# Mutating a nanobody against an inhibitor of growth protein

The target is the inhibitor of growth protein N-terminal histone-binding domain-containing protein from Pancrustacea.

Target sequence, possibly a single domain: MLNQAAVEALYSATYVENYLDCVENLPDDLQRHLSRMRELDVSYQAYLKELEAGQQALLGILGGSSGSNQRKRALLRKVQTMLIAAQEVGDEKLQVVQAVQDLIENKSRQLDLDYRNLASV

Starting nanobody, numbered sequentially rather than by an antibody scheme: QVQLVETGGGLVQPGGSLKLSCAASGSDSSIGRAGWYRQAPGKQRELVATMVGEASAISEDSVKGRFTISRDNAKNTVYLQMNSLKPEDTAVYYCNASLRSDPVNSYWGQGTQVTVSS

Here is the predicted structure of the unmutated complex.
Amino acid sequence: MLNQAAVEALYSATYVENYLDCVENLPDDLQRHLSRMRELDVSYQAYLKELEAGQQALLGILGGSSGSNQRKRALLRKVQTMLIAAQEVGDEKLQVVQAVQDLIENKSRQLDLDYRNLASV
Amino acid sequence: QVQLVETGGGLVQPGGSLKLSCAASGSDSSIGRAGWYRQAPGKQRELVATMVGEASAISEDSVKGRFTISRDNAKNTVYLQMNSLKPEDTAVYYCNASLRSDPVNSYWGQGTQVTVSS
Repeated sequence: MLNQAAVEALYSATYVENYLDCVENLPDDLQRHLSRMRELDVSYQAYLKELEAGQQALLGILGGSSGSNQRKRALLRKVQTMLIAAQEVGDEKLQVVQAVQDLIENKSRQLDLDYRNLASV
Repeated sequence: QVQLVETGGGLVQPGGSLKLSCAASGSDSSIGRAGWYRQAPGKQRELVATMVGEASAISEDSVKGRFTISRDNAKNTVYLQMNSLKPEDTAVYYCNASLRSDPVNSYWGQGTQVTVSS
């Protein structure tokens, strides 16, 4: 039969072990997400550079009377494609942010539950 | 387990061409976003080209007009066509990709050496 002091000691040891595991693993998990953000940032800048070039080309064609309608439509489609790609990178960045938030919330929730078990003994 | 395997590197003379391949295996999901990076001796790894869907961009001005990124969805493979190669293009080339089913994570290949020399 475990008395109350023995039960409290068991819960405290478990809480400390879980806290240490959380602290030890969090930097590596967070660093993976930050590395992903850097990859996305570099890709984002590449698309922005292409978009800038396409915008300048589009302004030149729309300001002039030369060029075929086929060329104008192809350039507009290319600019639209680059805009969609840039927006998709932004959406992926938000997903990484959500993953970071979920990581922190899940660790906090687990430690909170362990703490409540300790307090209820 | 997802793996990216680069092939197509090697030794080539200046002015030559190479086509690098990056094949994804270990998942039923198709590649979502992919990119080619390179790292020359003593330099940091840098993005050369990136692609999502049919949208591609060249990050390095020095390779614009010479390098083209493309993909074959049936083979779940991404390519880097390198034309008019110069000694300055000598580097280890790395494939980086994410899968459409899990875009938060990305994977790296082990790299393939490209050497441009007389």

Every structure and binding effect here comes from computation rather than measurement.

## Asparagine 96 to tyrosine

Problem: Does mutating asparagine 96 to tyrosine in the binder's CDR3 loop weaken or strengthen the predicted association?

Solution: It weakens it. The binder's Asn96 only grazes target Glu39, while tyrosine hydrogen-bonds to target Ser43. New packing appears elsewhere, but binder Lys64 also ends up near the like-charged target Lys49, which may offset the gains. The starting design remains the parent.

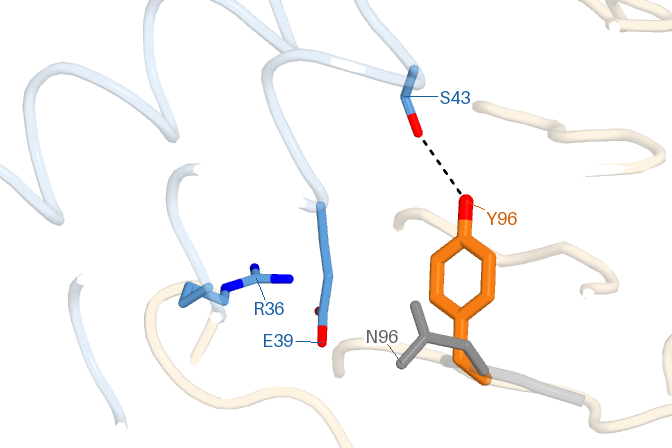
Asparagine 96 to tyrosine, with the old side chain in gray, the new one in orange, and target Arg36, Glu39 and Ser43 in blue. Only one of the repeated predictions is pictured each time, with dashes for its possible hydrogen bonds; only those that persist from model to model count as bonds in the text.

## Serine 98 to alanine

Problem: Would you expect serine 98 to alanine, in CDR3, to loosen the binder's hold?

Solution: No, the predicted hold is about the same. Serine has no steady target contact and alanine only brushes target Arg36, so the hydroxyl appears dispensable. The mutation is not carried forward.

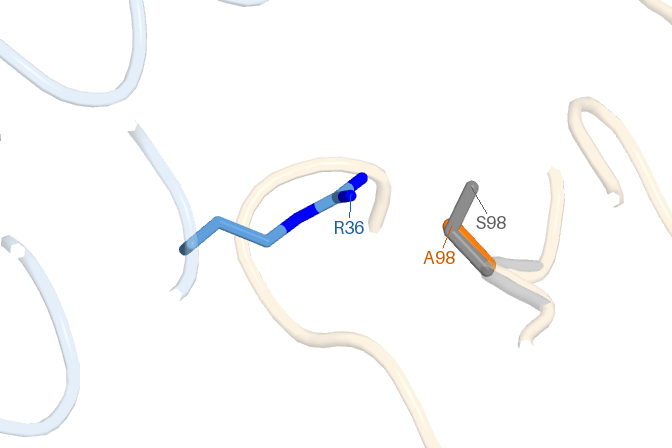
Serine 98 to alanine, beside target Arg36.

## Proline 103 to glycine

Problem: True or false: proline 103 to glycine, in CDR3, would boost predicted affinity.

Solution: False; predicted affinity stays roughly level. Glycine replaces proline's faint contacts with target Arg36 and Gln95 with a backbone hydrogen bond to Arg36. Meanwhile, binder Val52 shifts its packing from target Ala85 to Glu88. These trades seem to cancel, and the parent stays.

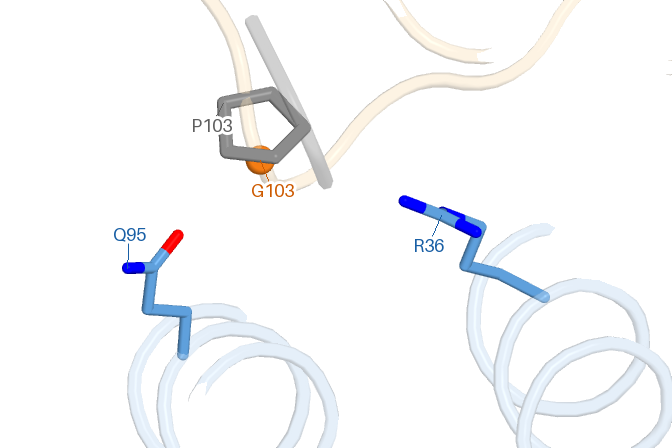
Proline 103 to glycine, with target Arg36 and Gln95.

## Serine 106 to tyrosine

Problem: Identify the impact of serine 106 to tyrosine, in CDR3, on computed binding strength.

Solution: Computed binding strength falls sharply. The parent's Ser106 rests against target Arg36 and hydrogen-bonds to target Glu39. The candidate cannot be placed reliably on the target, so its contacts are unknown, but a bulky ring plausibly cannot put its hydroxyl where serine does.

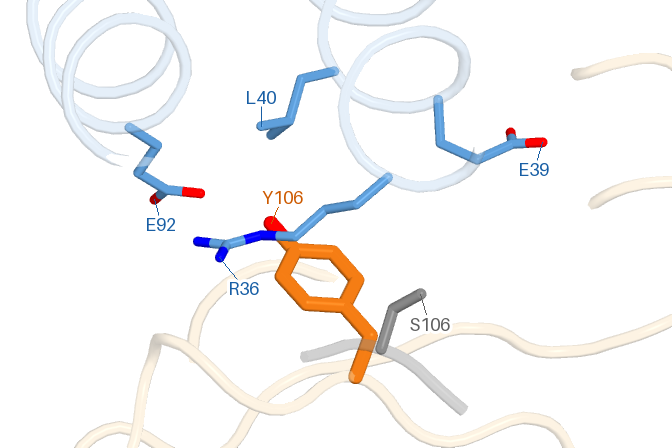
Serine 106 to tyrosine, with target Arg36, Glu39, Leu40 and Glu92.

## Asparagine 96 to glutamine and serine 106 to valine

Problem: Is pairing asparagine 96 to glutamine with serine 106 to valine likely to strengthen binding?

Solution: No, it is predicted to weaken binding greatly, and no trustworthy bound structure emerges. Both original residues lie by target Glu39. Valine lacks a hydroxyl to bond with that acid, and glutamine extends the amide by a carbon, but this candidate cannot separate the two effects.

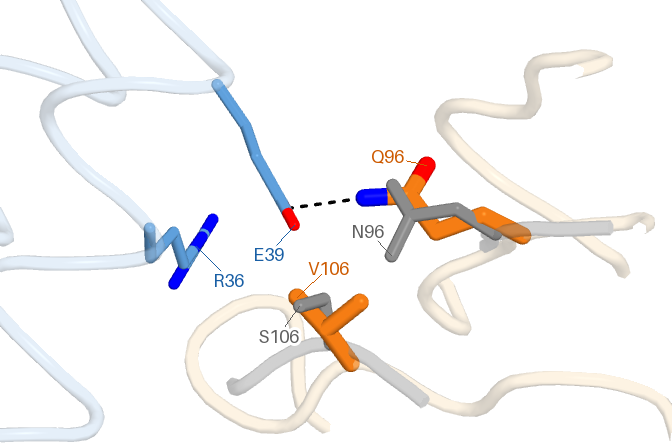
Asparagine 96 to glutamine and serine 106 to valine, with target Arg36 and Glu39.

## Serine 56 to leucine

Problem: Does serine 56 to leucine, in CDR2, weaken or strengthen the modelled association?

Solution: It weakens it. Like serine, leucine only skims target Tyr47 and Met82, so the larger hydrophobic side chain earns no real packing of its own. Binder Val52 gains contact with target Glu88, and the contacts leave the decline unexplained.

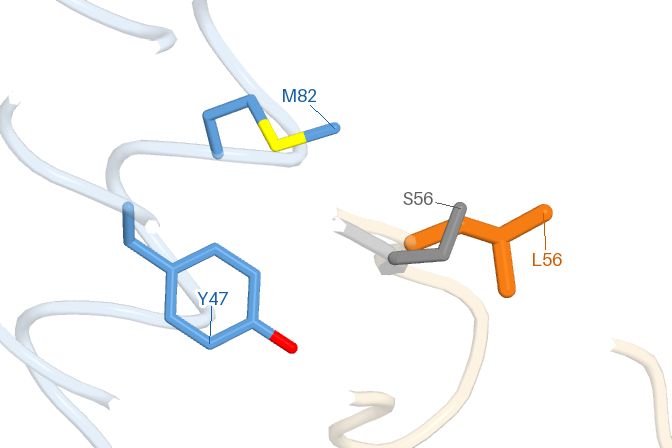
Serine 56 to leucine, with target Tyr47 and Met82.

## Alanine 55 to proline

Problem: Would you expect alanine 55 to proline, in CDR2, to loosen the binder's hold?

Solution: No, the predicted hold tightens, and this candidate becomes the parent. The binder's Ala55 makes a backbone hydrogen bond to target Tyr47, whereas proline only brushes target Thr81 and Met82.

The gains are next door. Binder Ser56 now makes a backbone hydrogen bond to target Tyr47 and packs against it, while binder Ile58 settles on target Ala46. Binder Thr50, Val52 and Ala57 each lose some packing. Proline restricts the backbone, so it may favor a loop shape that presents its neighbors better.

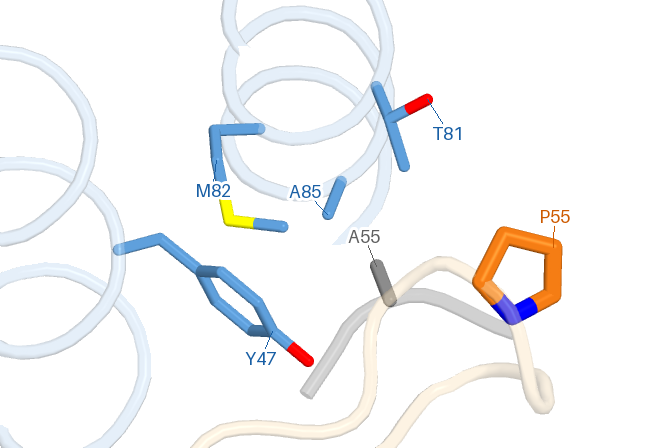
Alanine 55 to proline, with target Tyr47, Thr81, Met82 and Ala85.

## Serine 56 to valine and asparagine 96 to isoleucine

Problem: True or false: serine 56 to valine together with asparagine 96 to isoleucine would boost predicted affinity.

Solution: False; predicted affinity goes down. The binder's Val56 loses serine's hydrogen bonds and packing with target Tyr47. Its Ile96 presses on target Glu39, which asparagine only grazes, but its framework residue Trp108 loses both a hydrogen bond and packing there. Binder Val104 gains contacts with target His33 and Ala99, apparently too little to compensate. Either mutation, or both, could be responsible.

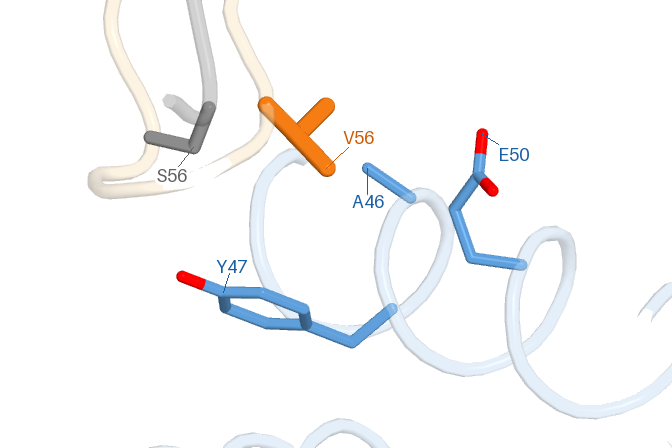
Serine 56 to valine, with the old binder laid onto the new pose beside target Ala46, Tyr47 and Glu50.

## Asparagine 96 to aspartate

Problem: Identify the impact of asparagine 96 to aspartate on computed binding strength.

Solution: Computed binding strength drops steeply, and the binder's placement becomes uncertain. Aspartate is nearly the same shape as asparagine but negatively charged. Since the parent's Asn96 sits beside target Glu39, repulsion between two acids is a reasonable explanation.

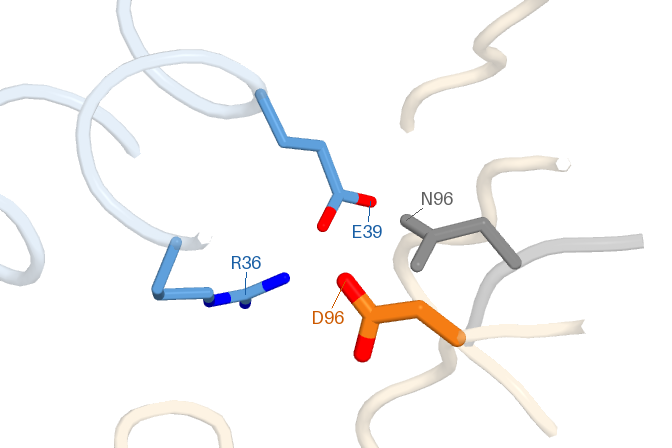
Asparagine 96 to aspartate, with target Arg36 and Glu39.

## Serine 59 to arginine

Problem: Is serine 59 to arginine, in CDR2, likely to strengthen binding?

Solution: No, predicted binding is far weaker. Serine lightly touches target Glu50, so a salt bridge might seem within reach, yet arginine finds no steady target contact. The contacts do not explain so large a loss.

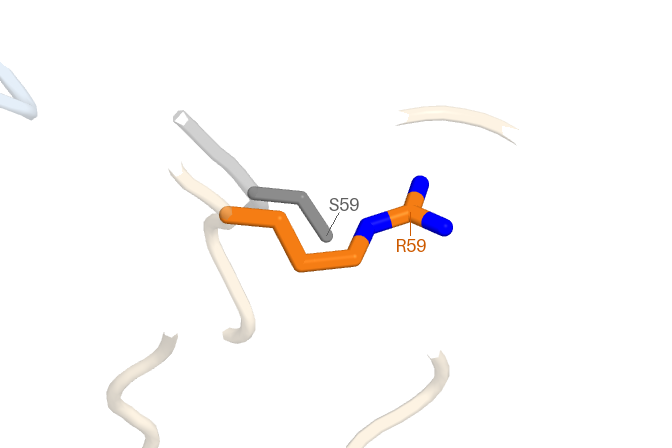
Serine 59 to arginine, with no target residue close enough to be drawn.

## Serine 56 to tryptophan and valine 104 to lysine

Problem: Does combining serine 56 to tryptophan with valine 104 to lysine weaken or strengthen the modelled association?

Solution: It weakens it severely, leaving no dependable model of the complex. In the parent, Ser56 hydrogen-bonds to target Tyr47, and Val104 in CDR3 lies against target Gln95 and Val96. Tryptophan may crowd the first site, and lysine may bring an unwelcome charge to the second, but neither mutation is isolated.

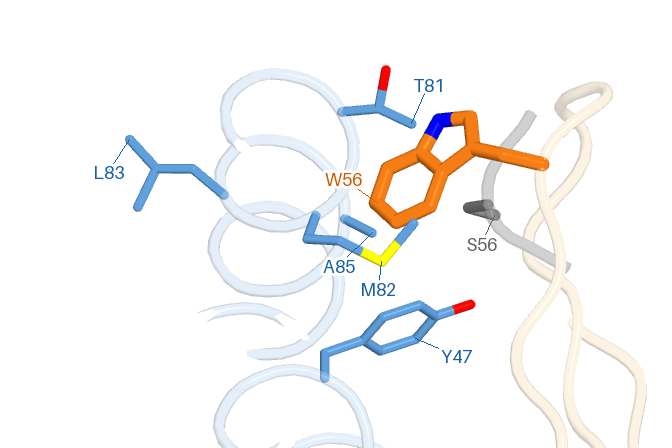
Serine 56 to tryptophan, laid onto the parent's pose near target Tyr47, Thr81, Met82 and Ala85.

## Valine 104 to tyrosine

Problem: Would you expect valine 104 to tyrosine to loosen the binder's hold?

Solution: Yes, the predicted hold is much looser. Tyrosine keeps valine's contact with target Gln95 but exchanges target Val96 for Ala99. A compact side chain may fit this helical surface better, though that exchange alone hardly accounts for the size of the drop.

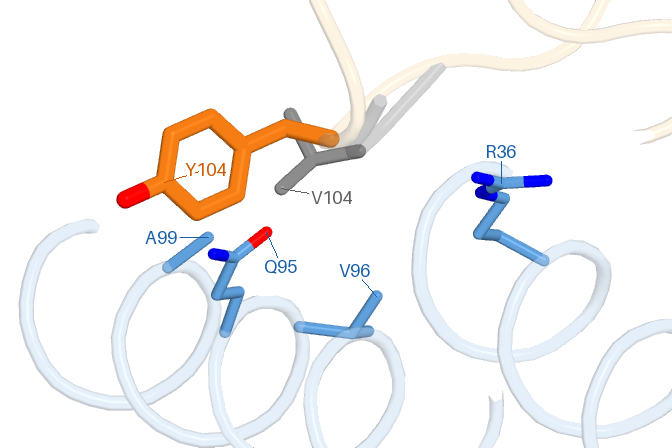
Valine 104 to tyrosine, with target Arg36, Gln95, Val96 and Ala99.

## Serine 106 to valine

Problem: True or false: serine 106 to valine on its own would boost predicted affinity.

Solution: False; predicted affinity plunges. Valine preserves the packing against target Arg36 but loses the hydrogen bond to target Glu39. Together with the tyrosine result at this position, that suggests a need for a hydroxyl on a short side chain. This mutation could also explain the earlier loss alongside glutamine, although the parent differs.

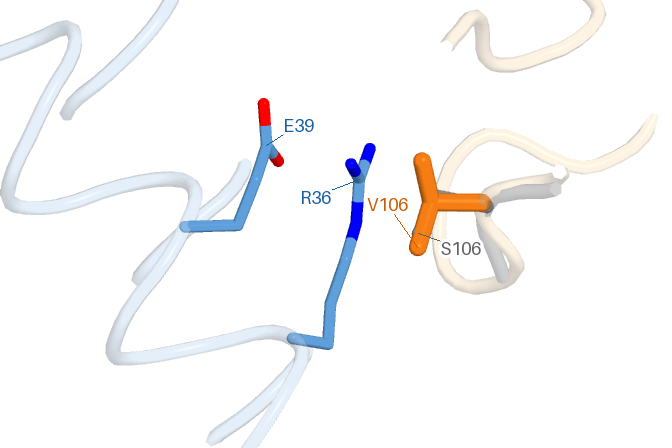
Serine 106 to valine, with target Arg36 and Glu39.

## Serine 98 to alanine and asparagine 105 to valine

Problem: Identify the impact of serine 98 to alanine plus asparagine 105 to valine, both in CDR3, on computed binding strength.

Solution: Computed binding strength increases, and both mutations join Pro55 in the new parent. Binder position 98 still only brushes target Arg36. Asparagine at 105 does the same, but valine packs against target Arg32, perhaps using the nonpolar stretch of that long side chain.

Elsewhere, binder Glu60 gains a salt bridge to target Lys49, binder Asn96 packs against target Glu39, and binder Val104 adds a backbone hydrogen bond to target His33. The alanine mutation alone is neutral in the starting design, which points to Val105 as the likelier contributor, though the two may cooperate.

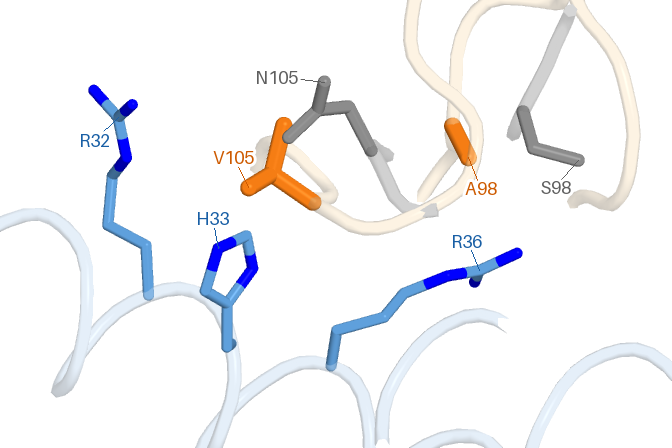
Serine 98 to alanine and asparagine 105 to valine, with target Arg32, His33 and Arg36.

## Serine 56 to tyrosine

Problem: Is serine 56 to tyrosine likely to strengthen binding?

Solution: No, it is predicted to weaken binding greatly. Tyrosine reaches target Thr81 but gives up serine's backbone hydrogen bond and packing with target Tyr47. Binder Glu60 also loses its salt bridge, and binder Asn96 and Ser106 lose hydrogen bonds to target Glu39. Such distant losses suggest that the ring disturbs how the whole nanobody sits.

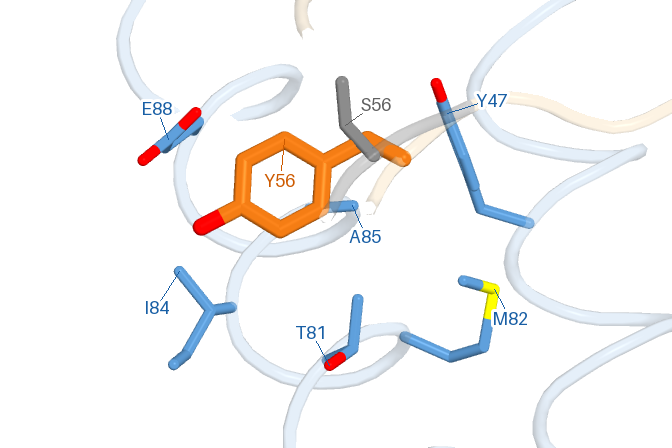
Serine 56 to tyrosine, with target residues including Tyr47, Thr81 and Met82.

## Alanine 98 to glutamate

Problem: Does alanine 98 to glutamate weaken or strengthen the predicted association?

Solution: It weakens it sharply. Alanine makes only glancing contact with target Arg36, while glutamate hydrogen-bonds to target Ser43 and Tyr47 with the binder in a different pose. Since serine and alanine are both tolerated, the longer, charged side chain probably does not suit the parent's arrangement.

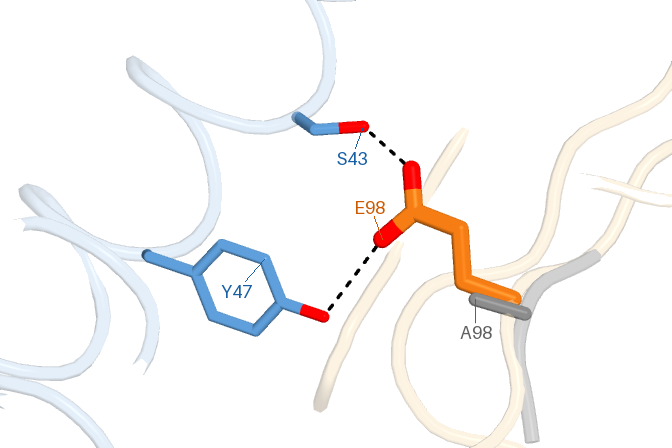
Alanine 98 to glutamate, with the old binder laid onto the new pose beside target Ser43 and Tyr47.

## The resulting design

The best design carries alanine 55 to proline, serine 98 to alanine and asparagine 105 to valine. It is predicted to bind far better than the starting nanobody, and its interface is modelled with confidence.

Its sequence: QVQLVETGGGLVQPGGSLKLSCAASGSDSSIGRAGWYRQAPGKQRELVATMVGEPSAISEDSVKGRFTISRDNAKNTVYLQMNSLKPEDTAVYYCNAALRSDPVVSYWGQGTQVTVSS

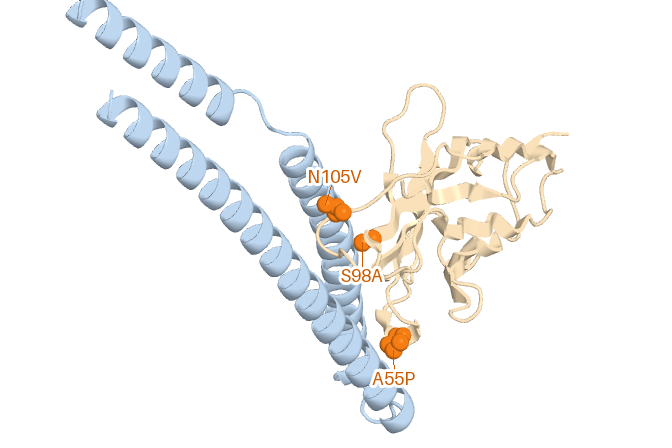
The whole complex, with the target in pale blue, the binder in pale orange, and binder Pro55, Ala98 and Val105 as orange spheres.

## What this target wants from a binder

The predictions favor uncharged hydrogen-bond donors around target Glu39, supplied by binder Asn96, Ser106 and Trp108. Nearby, they favor compact hydrophobic residues in CDR3: Val104 against target His33, Gln95, Val96 and Ala99, and Val105 against target Arg32. Binder position 98 does best when small.

Around target Tyr47, the favored CDR2 has proline at 55 and serine at 56, with Thr50 and Ile58 also packing against that tyrosine. The binder's framework adds hydrophobic Leu47 against target Val42, plus salt bridges from Glu60 to target Lys49 and from Lys64 to target Glu50.

On the binder, the predictions argue against larger side chains at 56, arginine at 59, acids at 96 or 98, tyrosine at 96, 104 or 106, and valine at 106. They favor mutations that preserve the hydrogen bonding around target Glu39 and Tyr47, and a new contact at the mutated residue is not enough by itself.